The starting design was a helical minibinder of 94 residues, with no reliably predicted way of sitting on its target, a head-tail adaptor protein from Clostridium. The structures and outcomes described here reflect a computed view of the interface, not laboratory measurements.

Target sequence, possibly a single domain: MNDMKNRKINILHYVEYENELGETDKKLDYLVKNIWAYYRHATTKETQQAIIANTEVQAVFKINWRNDIDLDCIIEYNGKKYYITDIDDLEGYKSDLKITAYTKDNYNENN

Starting design: GLEPVVEEIVRYYRGEISARELVRRLAEFVRRGVVRDPNEVMRRLRAALEERGVRVSEVRLDRVHHLLIHMVYKAAHGRPIDDTSALVRFLGFN

Predicted complex (target, then binder):
Amino acid sequence: MNDMKNRKINILHYVEYENELGETDKKLDYLVKNIWAYYRHATTKETQQAIIANTEVQAVFKINWRNDIDLDCIIEYNGKKYYITDIDDLEGYKSDLKITAYTKDNYNENN
Amino acid sequence: GLEPVVEEIVRYYRGEISARELVRRLAEFVRRGVVRDPNEVMRRLRAALEERGVRVSEVRLDRVHHLLIHMVYKAAHGRPIDDTSALVRFLGFN
């Protein structure tokens, strides 16, 4: 199987800022932009698990290893936000991160 | 149904329960199979907040949505959803 990192993605995280009232609040901001990633749709097995959980399309991303991605980060790819559900560092060898996520934007666009 | 789930989230937004308590209660609902569809929970929550006049920022709503997505995904894959400290990060420090 060919796992080429040939897609560009952005990663967002929440940052603190002070609003106009002087209160601490949070907003989304870019953690990193324009990094290369492997991208694929969920497999049949992964899709069965999503159907059982009554969730929809999952995506798998693979990027070069880094230590600043947390579970509350969000992947932005092809105009959609993918919410991270799992990060696998592949036995701690510091080679790649496998990130499982899925998009909510398809579900909330036009209620 | 989902009414008890929505009620706990509203209690959290009103400051009646802590972030840790919300995470613990939501995890239990997910384990019992009460919560299967995070989008449906959020739809009902938005309706309840509007009806009750409770204003919640889009950021705070999005963080609860992400938390539910994470919990449901873990449960669907037969994985533990029970590290309360790690999950409280979805709700922030406030």

Each candidate was made from the incumbent, the best design so far, and compared with it. Residues belong to the binder unless marked as the target's.

## Candidate 1

N39→D in helix 3 and H70→V in helix 4 were predicted to stabilize the complex. A defined pose emerged, with D39 lying against target Y102 and hydrogen-bonding to it, while V70 grazed target I84 and T85. A carboxylate suits a tyrosine hydroxyl, though either edit could have produced the gain. This became the incumbent.

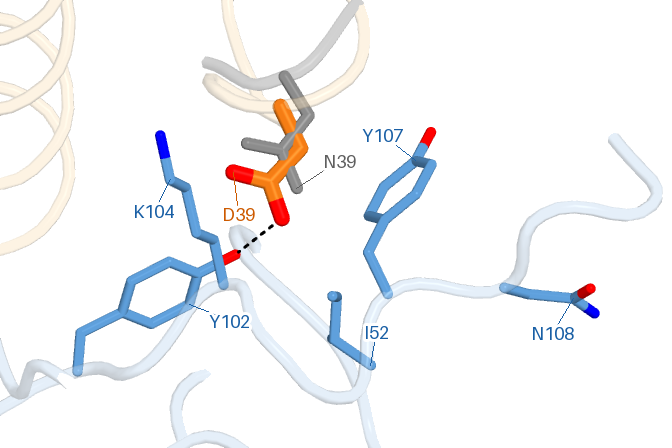
N39→D, with the old side chain gray, the new one orange, and target residues including Y102 and K104 blue. Only one of the repeated predictions is pictured each time, with dashes for its possible hydrogen bonds; the text counts only contacts that most of the models share.

## Candidate 2

D39→W with H66→F in helix 4 was predicted to destabilize the complex severely, and the incumbent stayed. H66 had hydrogen-bonded to the target backbone at L71 and I84, which phenylalanine cannot do, and tryptophan removed the carboxylate facing target Y102. Either loss might explain why the binder no longer had a clear placement.

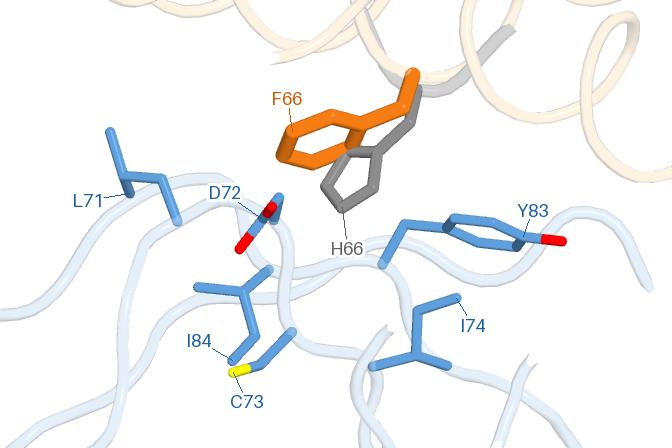
H66→F, overlaid on the earlier pose, with target L71, D72, Y83 and I84.

## Candidate 3

For H66→M and Y73→V, both in helix 4, the prediction was strong destabilization. Methionine cannot reproduce histidine's hydrogen bonds, and valine lacks the reach of the ring that had covered target T85 and D86. The pose became uncertain, and neither edit was kept.

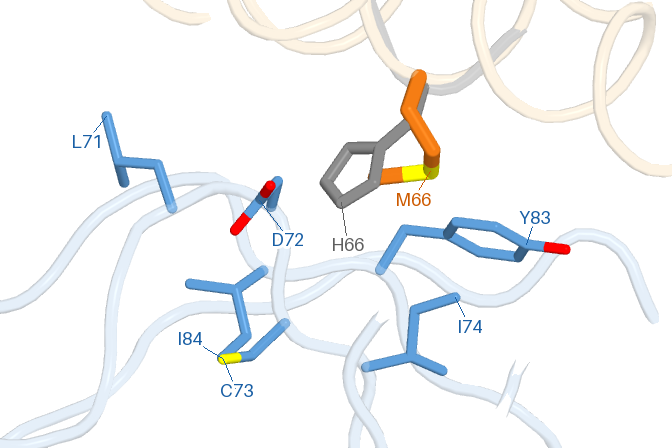
H66→M, placed on the earlier pose, near target L71, Y83 and I84.

## Candidate 4

V59→I in helix 4 and the loop edit G92→A were predicted to destabilize the complex greatly and were dropped. V59 had rested on target Y14 and K26, and the G92 backbone had hydrogen-bonded to that lysine. No dependable pose remained, perhaps because isoleucine crowded the site or alanine restricted the loop.

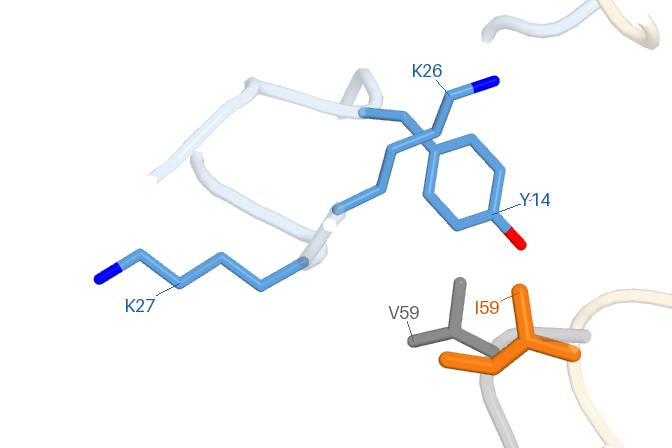
V59→I beside target Y14, K26 and K27.

## Candidate 5

Pairing R44→E in helix 3 with I69→L in helix 4 was predicted to stabilize the complex, giving a new incumbent. Position 44 had no lasting target contact before or after. I69 had touched target Y83 and Y102, whereas L69 touched only the latter, and F93 left target D25. These contacts did not explain the gain.

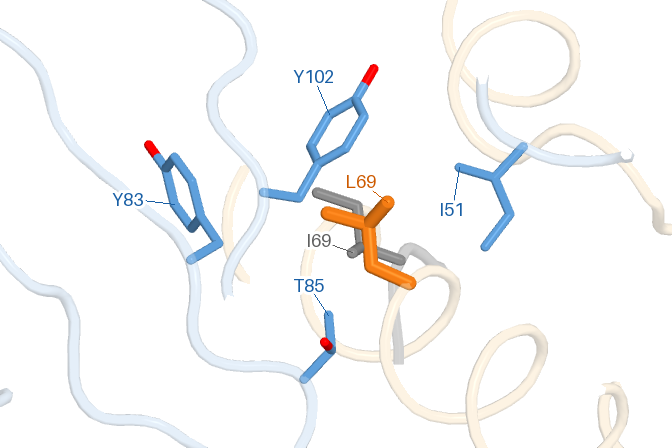
I69→L with target I51, Y83, T85 and Y102.

## Candidate 6

Marked destabilization was predicted for D39→W with Y73→K, so the incumbent held. W39 spread over target I52, Y102, K104 and Y107 but lacked aspartate's hydrogen bond. K73 retained target T85 while losing target D86 and T100. Elsewhere, V70 settled onto target T85 and D62 left target Y83. The added bulk apparently could not compensate for the losses.

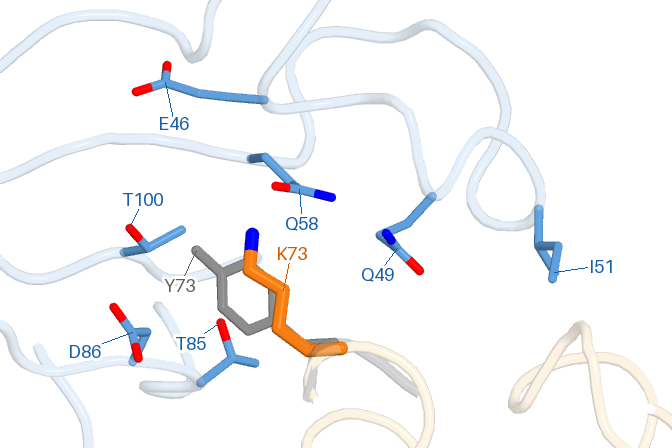
Y73→K near target T85, D86 and T100.

## Candidate 7

The loop edits R36→D and F93→M were predicted to destabilize the complex heavily and were discarded. R36 had only brushed target I51, while F93 had lain against target K26. The binder's position became unclear, possibly through the charge reversal or the loss of a ring against the lysine's hydrocarbon stem.

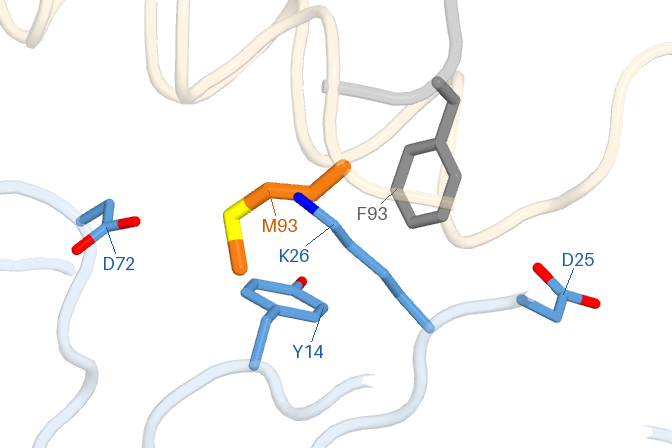
F93→M, overlaid on the earlier pose, with target Y14, D25 and K26.

## Candidate 8

With Y73→V and A76→R in helix 4, the complex was predicted to be far less stable. V73 touched target T85 and Y102 but lost the tyrosine's contacts with target D86 and T100. R76 skimmed target Q48, Q49 and A50, where alanine had made no consistent contact, probably a poor exchange for the missing ring. The incumbent remained.

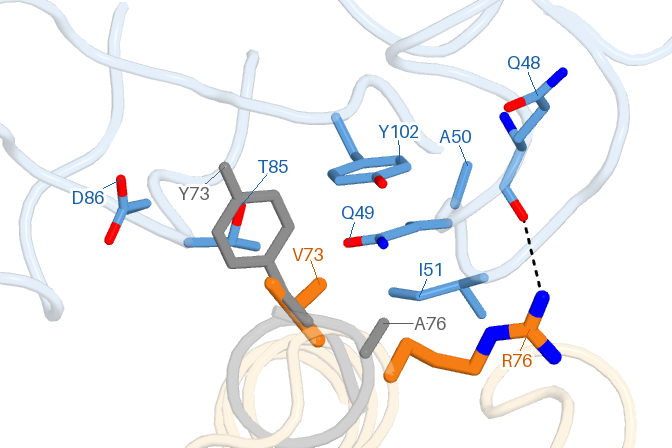
Y73→V and A76→R with target Q48, Q49, A50, T85 and Y102.

## Candidate 9

R36→A, together with F90→I in helix 5, was predicted to destabilize the complex sharply and was not retained. R36 had lightly touched target I51, and F90 had leaned on target L71 and D72. The pose was now unresolved, perhaps partly because branched isoleucine could not replace a flat ring.

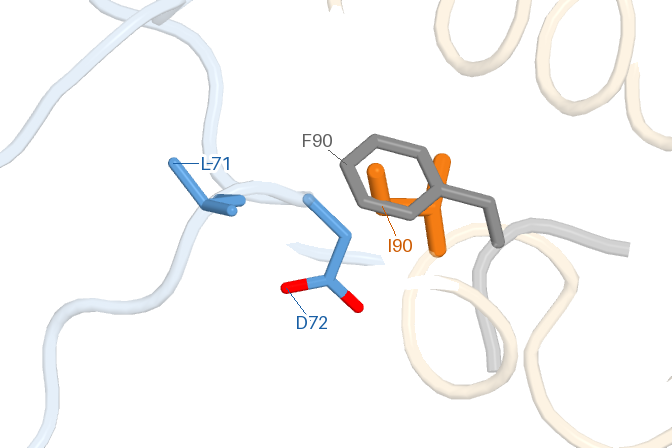
F90→I beside target L71 and D72.

## Candidate 10

The reversion D39→N plus G92→F brought a large predicted destabilization, leaving the incumbent in place. Neutral asparagine may have been a poorer hydrogen-bond partner for target Y102, or phenylalanine may have strained the loop where glycine had just reached target K26. No convincing pose was found.

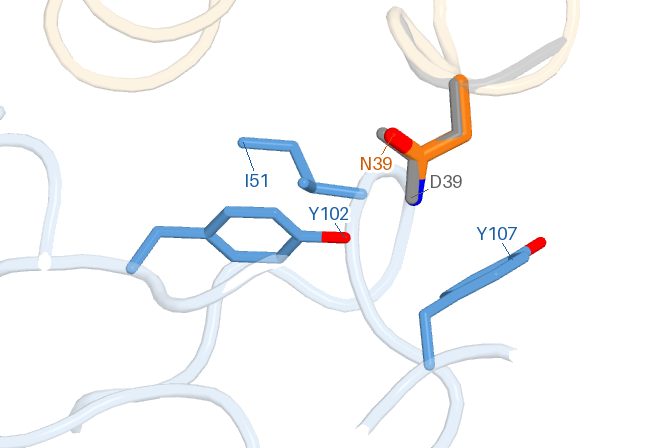
D39→N, superposed on the earlier pose, with target I51, Y102 and Y107.

## Candidate 11

In helix 4, K74→V and H77→N were predicted to destabilize the complex strongly, and both were dropped. K74 had made only glancing contact with target L71, as had H77 with target E46. Such light contacts did not explain why the binder lost its defined placement.

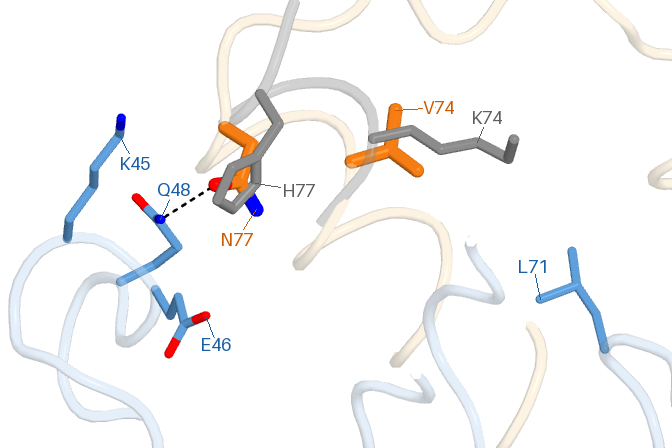
K74→V and H77→N with target K45, E46, Q48 and L71.

## Candidate 12

Combining V59→I with the loop edit R79→N was predicted to destabilize the complex severely. I59 still met target Y14, but neutral N79 lost arginine's salt bridge to target D86. The pose shifted, and R63 moved away from the similarly charged target K26. The broken bridge was a plausible cause, though isoleucine may have contributed, as in candidate 4. The incumbent stood.

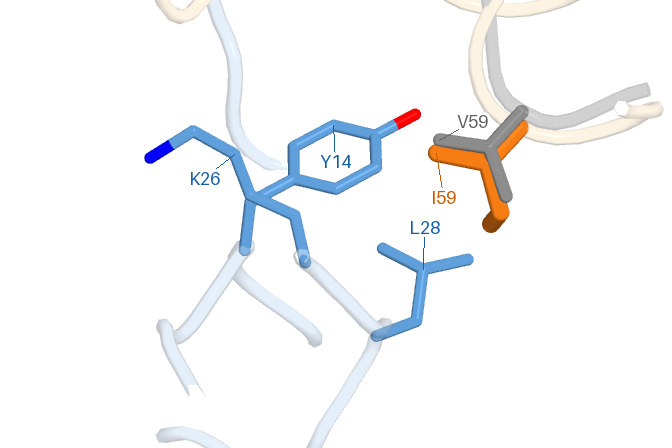
V59→I near target Y14, K26 and L28.

## Candidate 13

A much less stable complex was predicted for H66→V with Y73→Q, and neither was adopted. Valine could not supply histidine's hydrogen bonds to the target backbone, and glutamine offered no aromatic face to target T85, D86 and T100. Either change might account for the lack of a settled pose.

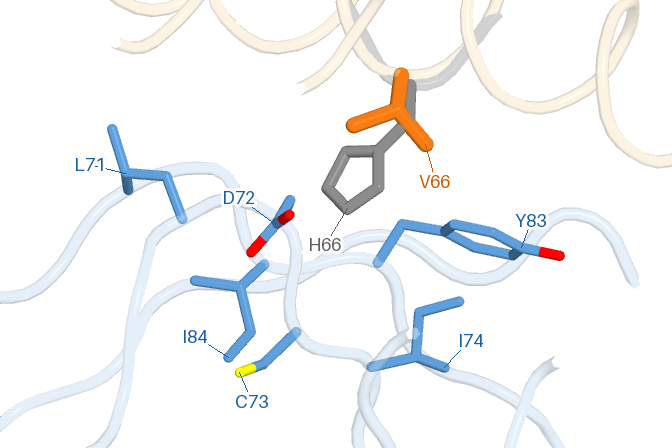
H66→V, laid over the earlier pose, with target L71, D72, Y83 and I84.

## Candidate 14

The loop edit D37→S and L45→V in helix 3 were predicted to stabilize the complex and were carried forward. Unlike aspartate, S37 brushed target T55 and E56, and nearby D39 gained contact with that glutamate. Removing a negative charge may have eased the approach to target E56. Position 45 made no persistent contact in either form, but could have acted through the fold.

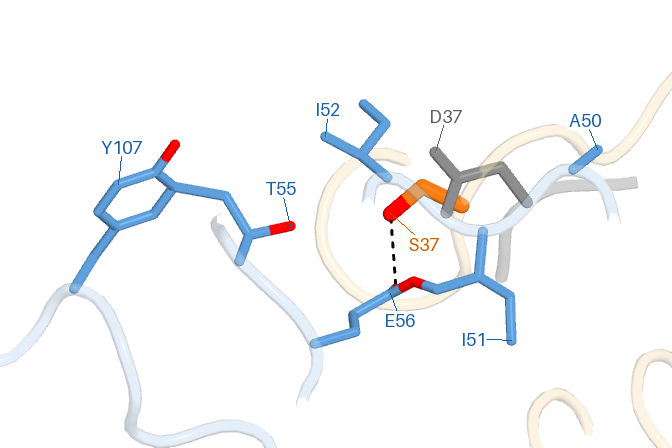
D37→S with target I51, I52, T55 and E56.

## Candidate 15

L69→Q and F90→H were predicted to destabilize the complex greatly, so the incumbent was unchanged. By then L69 lay against target Y83 and Y102, and F90 against target L71 and D72. Both replacements were more polar and probably costlier to bury, and the binder could no longer be placed reliably.

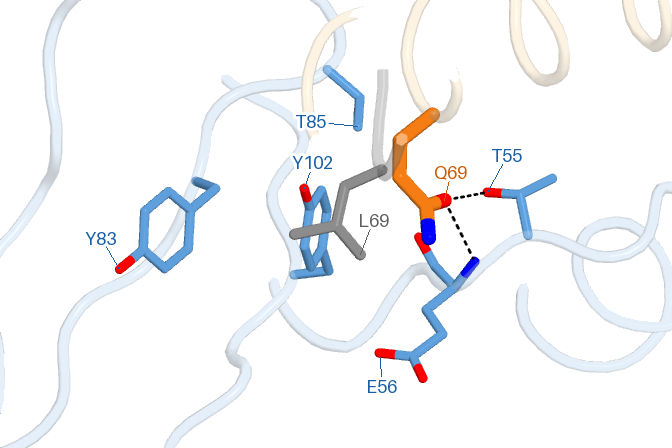
L69→Q near target Y83, T85 and Y102.

## Candidate 16

Stabilization was predicted for D83→P and T84→E in helix 5, and this candidate became the incumbent. Neither position consistently touched the target before or after. However, R89 gained contact with target D70, L71 and D72, while F90 left target L71. The effect seemed indirect, perhaps because proline's constrained backbone adjusted how the helix sat.

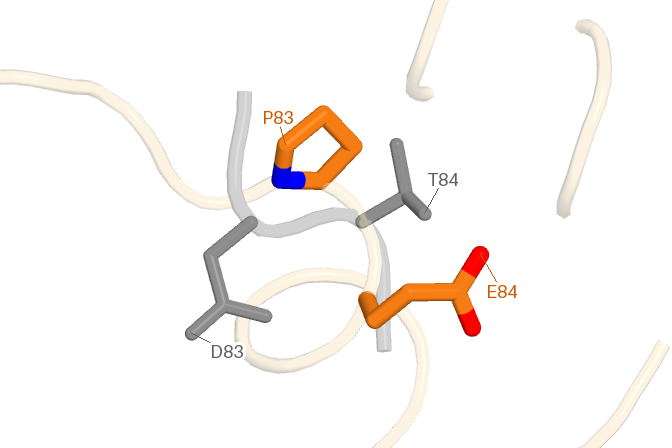
D83→P and T84→E, with the old binder overlaid on the new pose and no target residue near enough to draw.

## Candidate 17

H65→Q and Y73→H in helix 4 were predicted to destabilize the complex markedly and were set aside. Q65 lost histidine's contact with target K104. In a shifted pose, H73 met target L71 instead of target T85, D86, T100 and Y102, and contacts elsewhere with target E56, A50 and D70 disappeared. The smaller ring may have been unable to hold the helix in position.

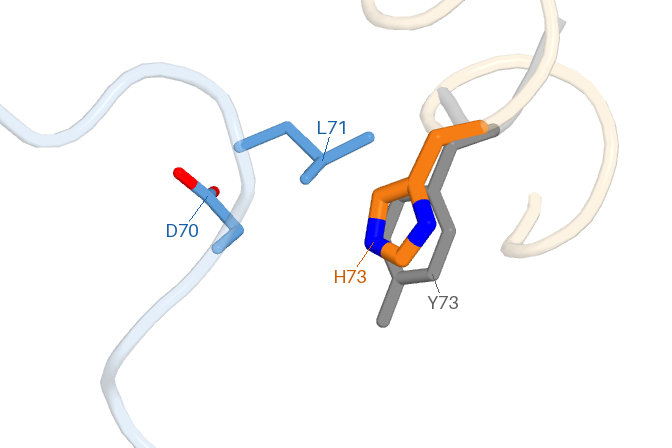
Y73→H, with the old binder superposed on the new pose, near target D70 and L71.

## Candidate 18

D39→K, with V72→A in helix 4, was predicted to destabilize the complex heavily, and the incumbent was kept. D39 had by now formed hydrogen bonds with target T55, E56 and D105, partly through backbone atoms. K39 merely grazed target E56, suggesting that this network mattered more than opposite charge. Position 72 also exchanged target I52 for target T55, and A76 left target A50, so either edit could have been responsible.

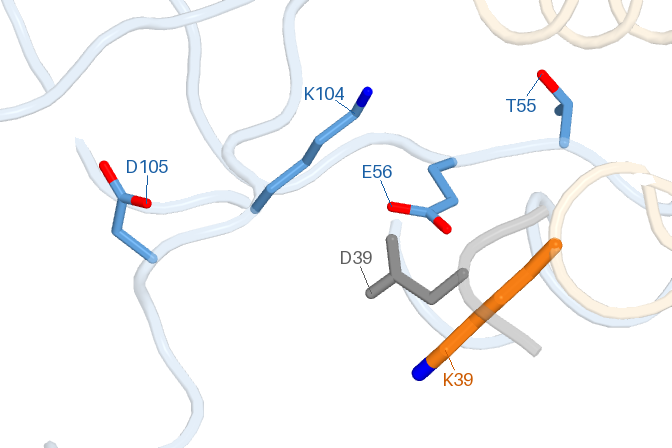
D39→K with target T55, E56, K104 and D105.

## The resulting design and what the target wants

Candidate 16 was the best overall, with a complex predicted to be far more stable than the starting one and a confidently modelled interface. It carried N39→D, H70→V, R44→E, I69→L, D37→S, L45→V, D83→P and T84→E.

Final design: GLEPVVEEIVRYYRGEISARELVRRLAEFVRRGVVRSPDEVMREVRAALEERGVRVSEVRLDRVHHLLLVMVYKAAHGRPIDPESALVRFLGFN

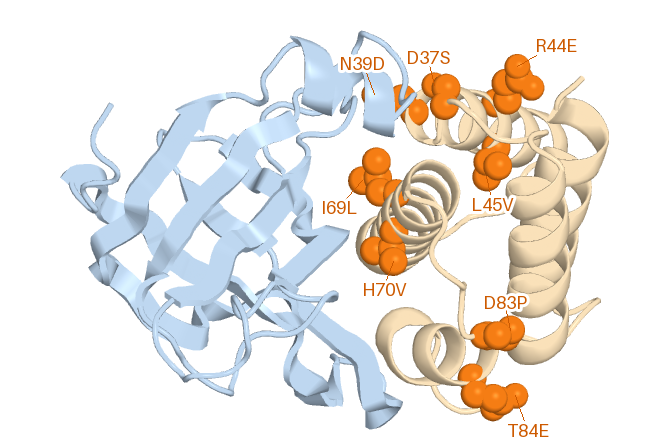
The whole final complex, with the target pale blue, the binder pale orange and side chains that differ from the start as orange spheres.

Because edits always came in pairs, preferences at single positions remained inferences. The predictions favored an interface centered on helix 4, with histidine at 66 to hydrogen-bond to the target backbone at L71 and I84, and tyrosine at 73 to span target T85, D86, T100 and Y102. Every candidate replacing either fared far worse. Around them, the favored design placed modest hydrophobic side chains: V59 on target Y14 and K26, L69 on target Y83 and Y102, V70 on target T85, and V72 on target I52. Helix 5 added the F90 ring against target D72.

The predictions also favored well-placed polar groups, notably aspartate at 39 despite the acidic target residues nearby, neutral serine at 37, and arginine at 79 to pair with target D86. Other modelled salt bridges, at positions never edited, joined R43 to target D105, D62 to target K104, and R89 to target D70.

The predictions disfavored candidates with tryptophan, lysine or asparagine at 39, added bulk at 59 or 92, a polar side chain at 69, or a replacement for phenylalanine at 90. Above all, they argued against giving up the hydrogen bonds of H66 or the broad aromatic contact of Y73.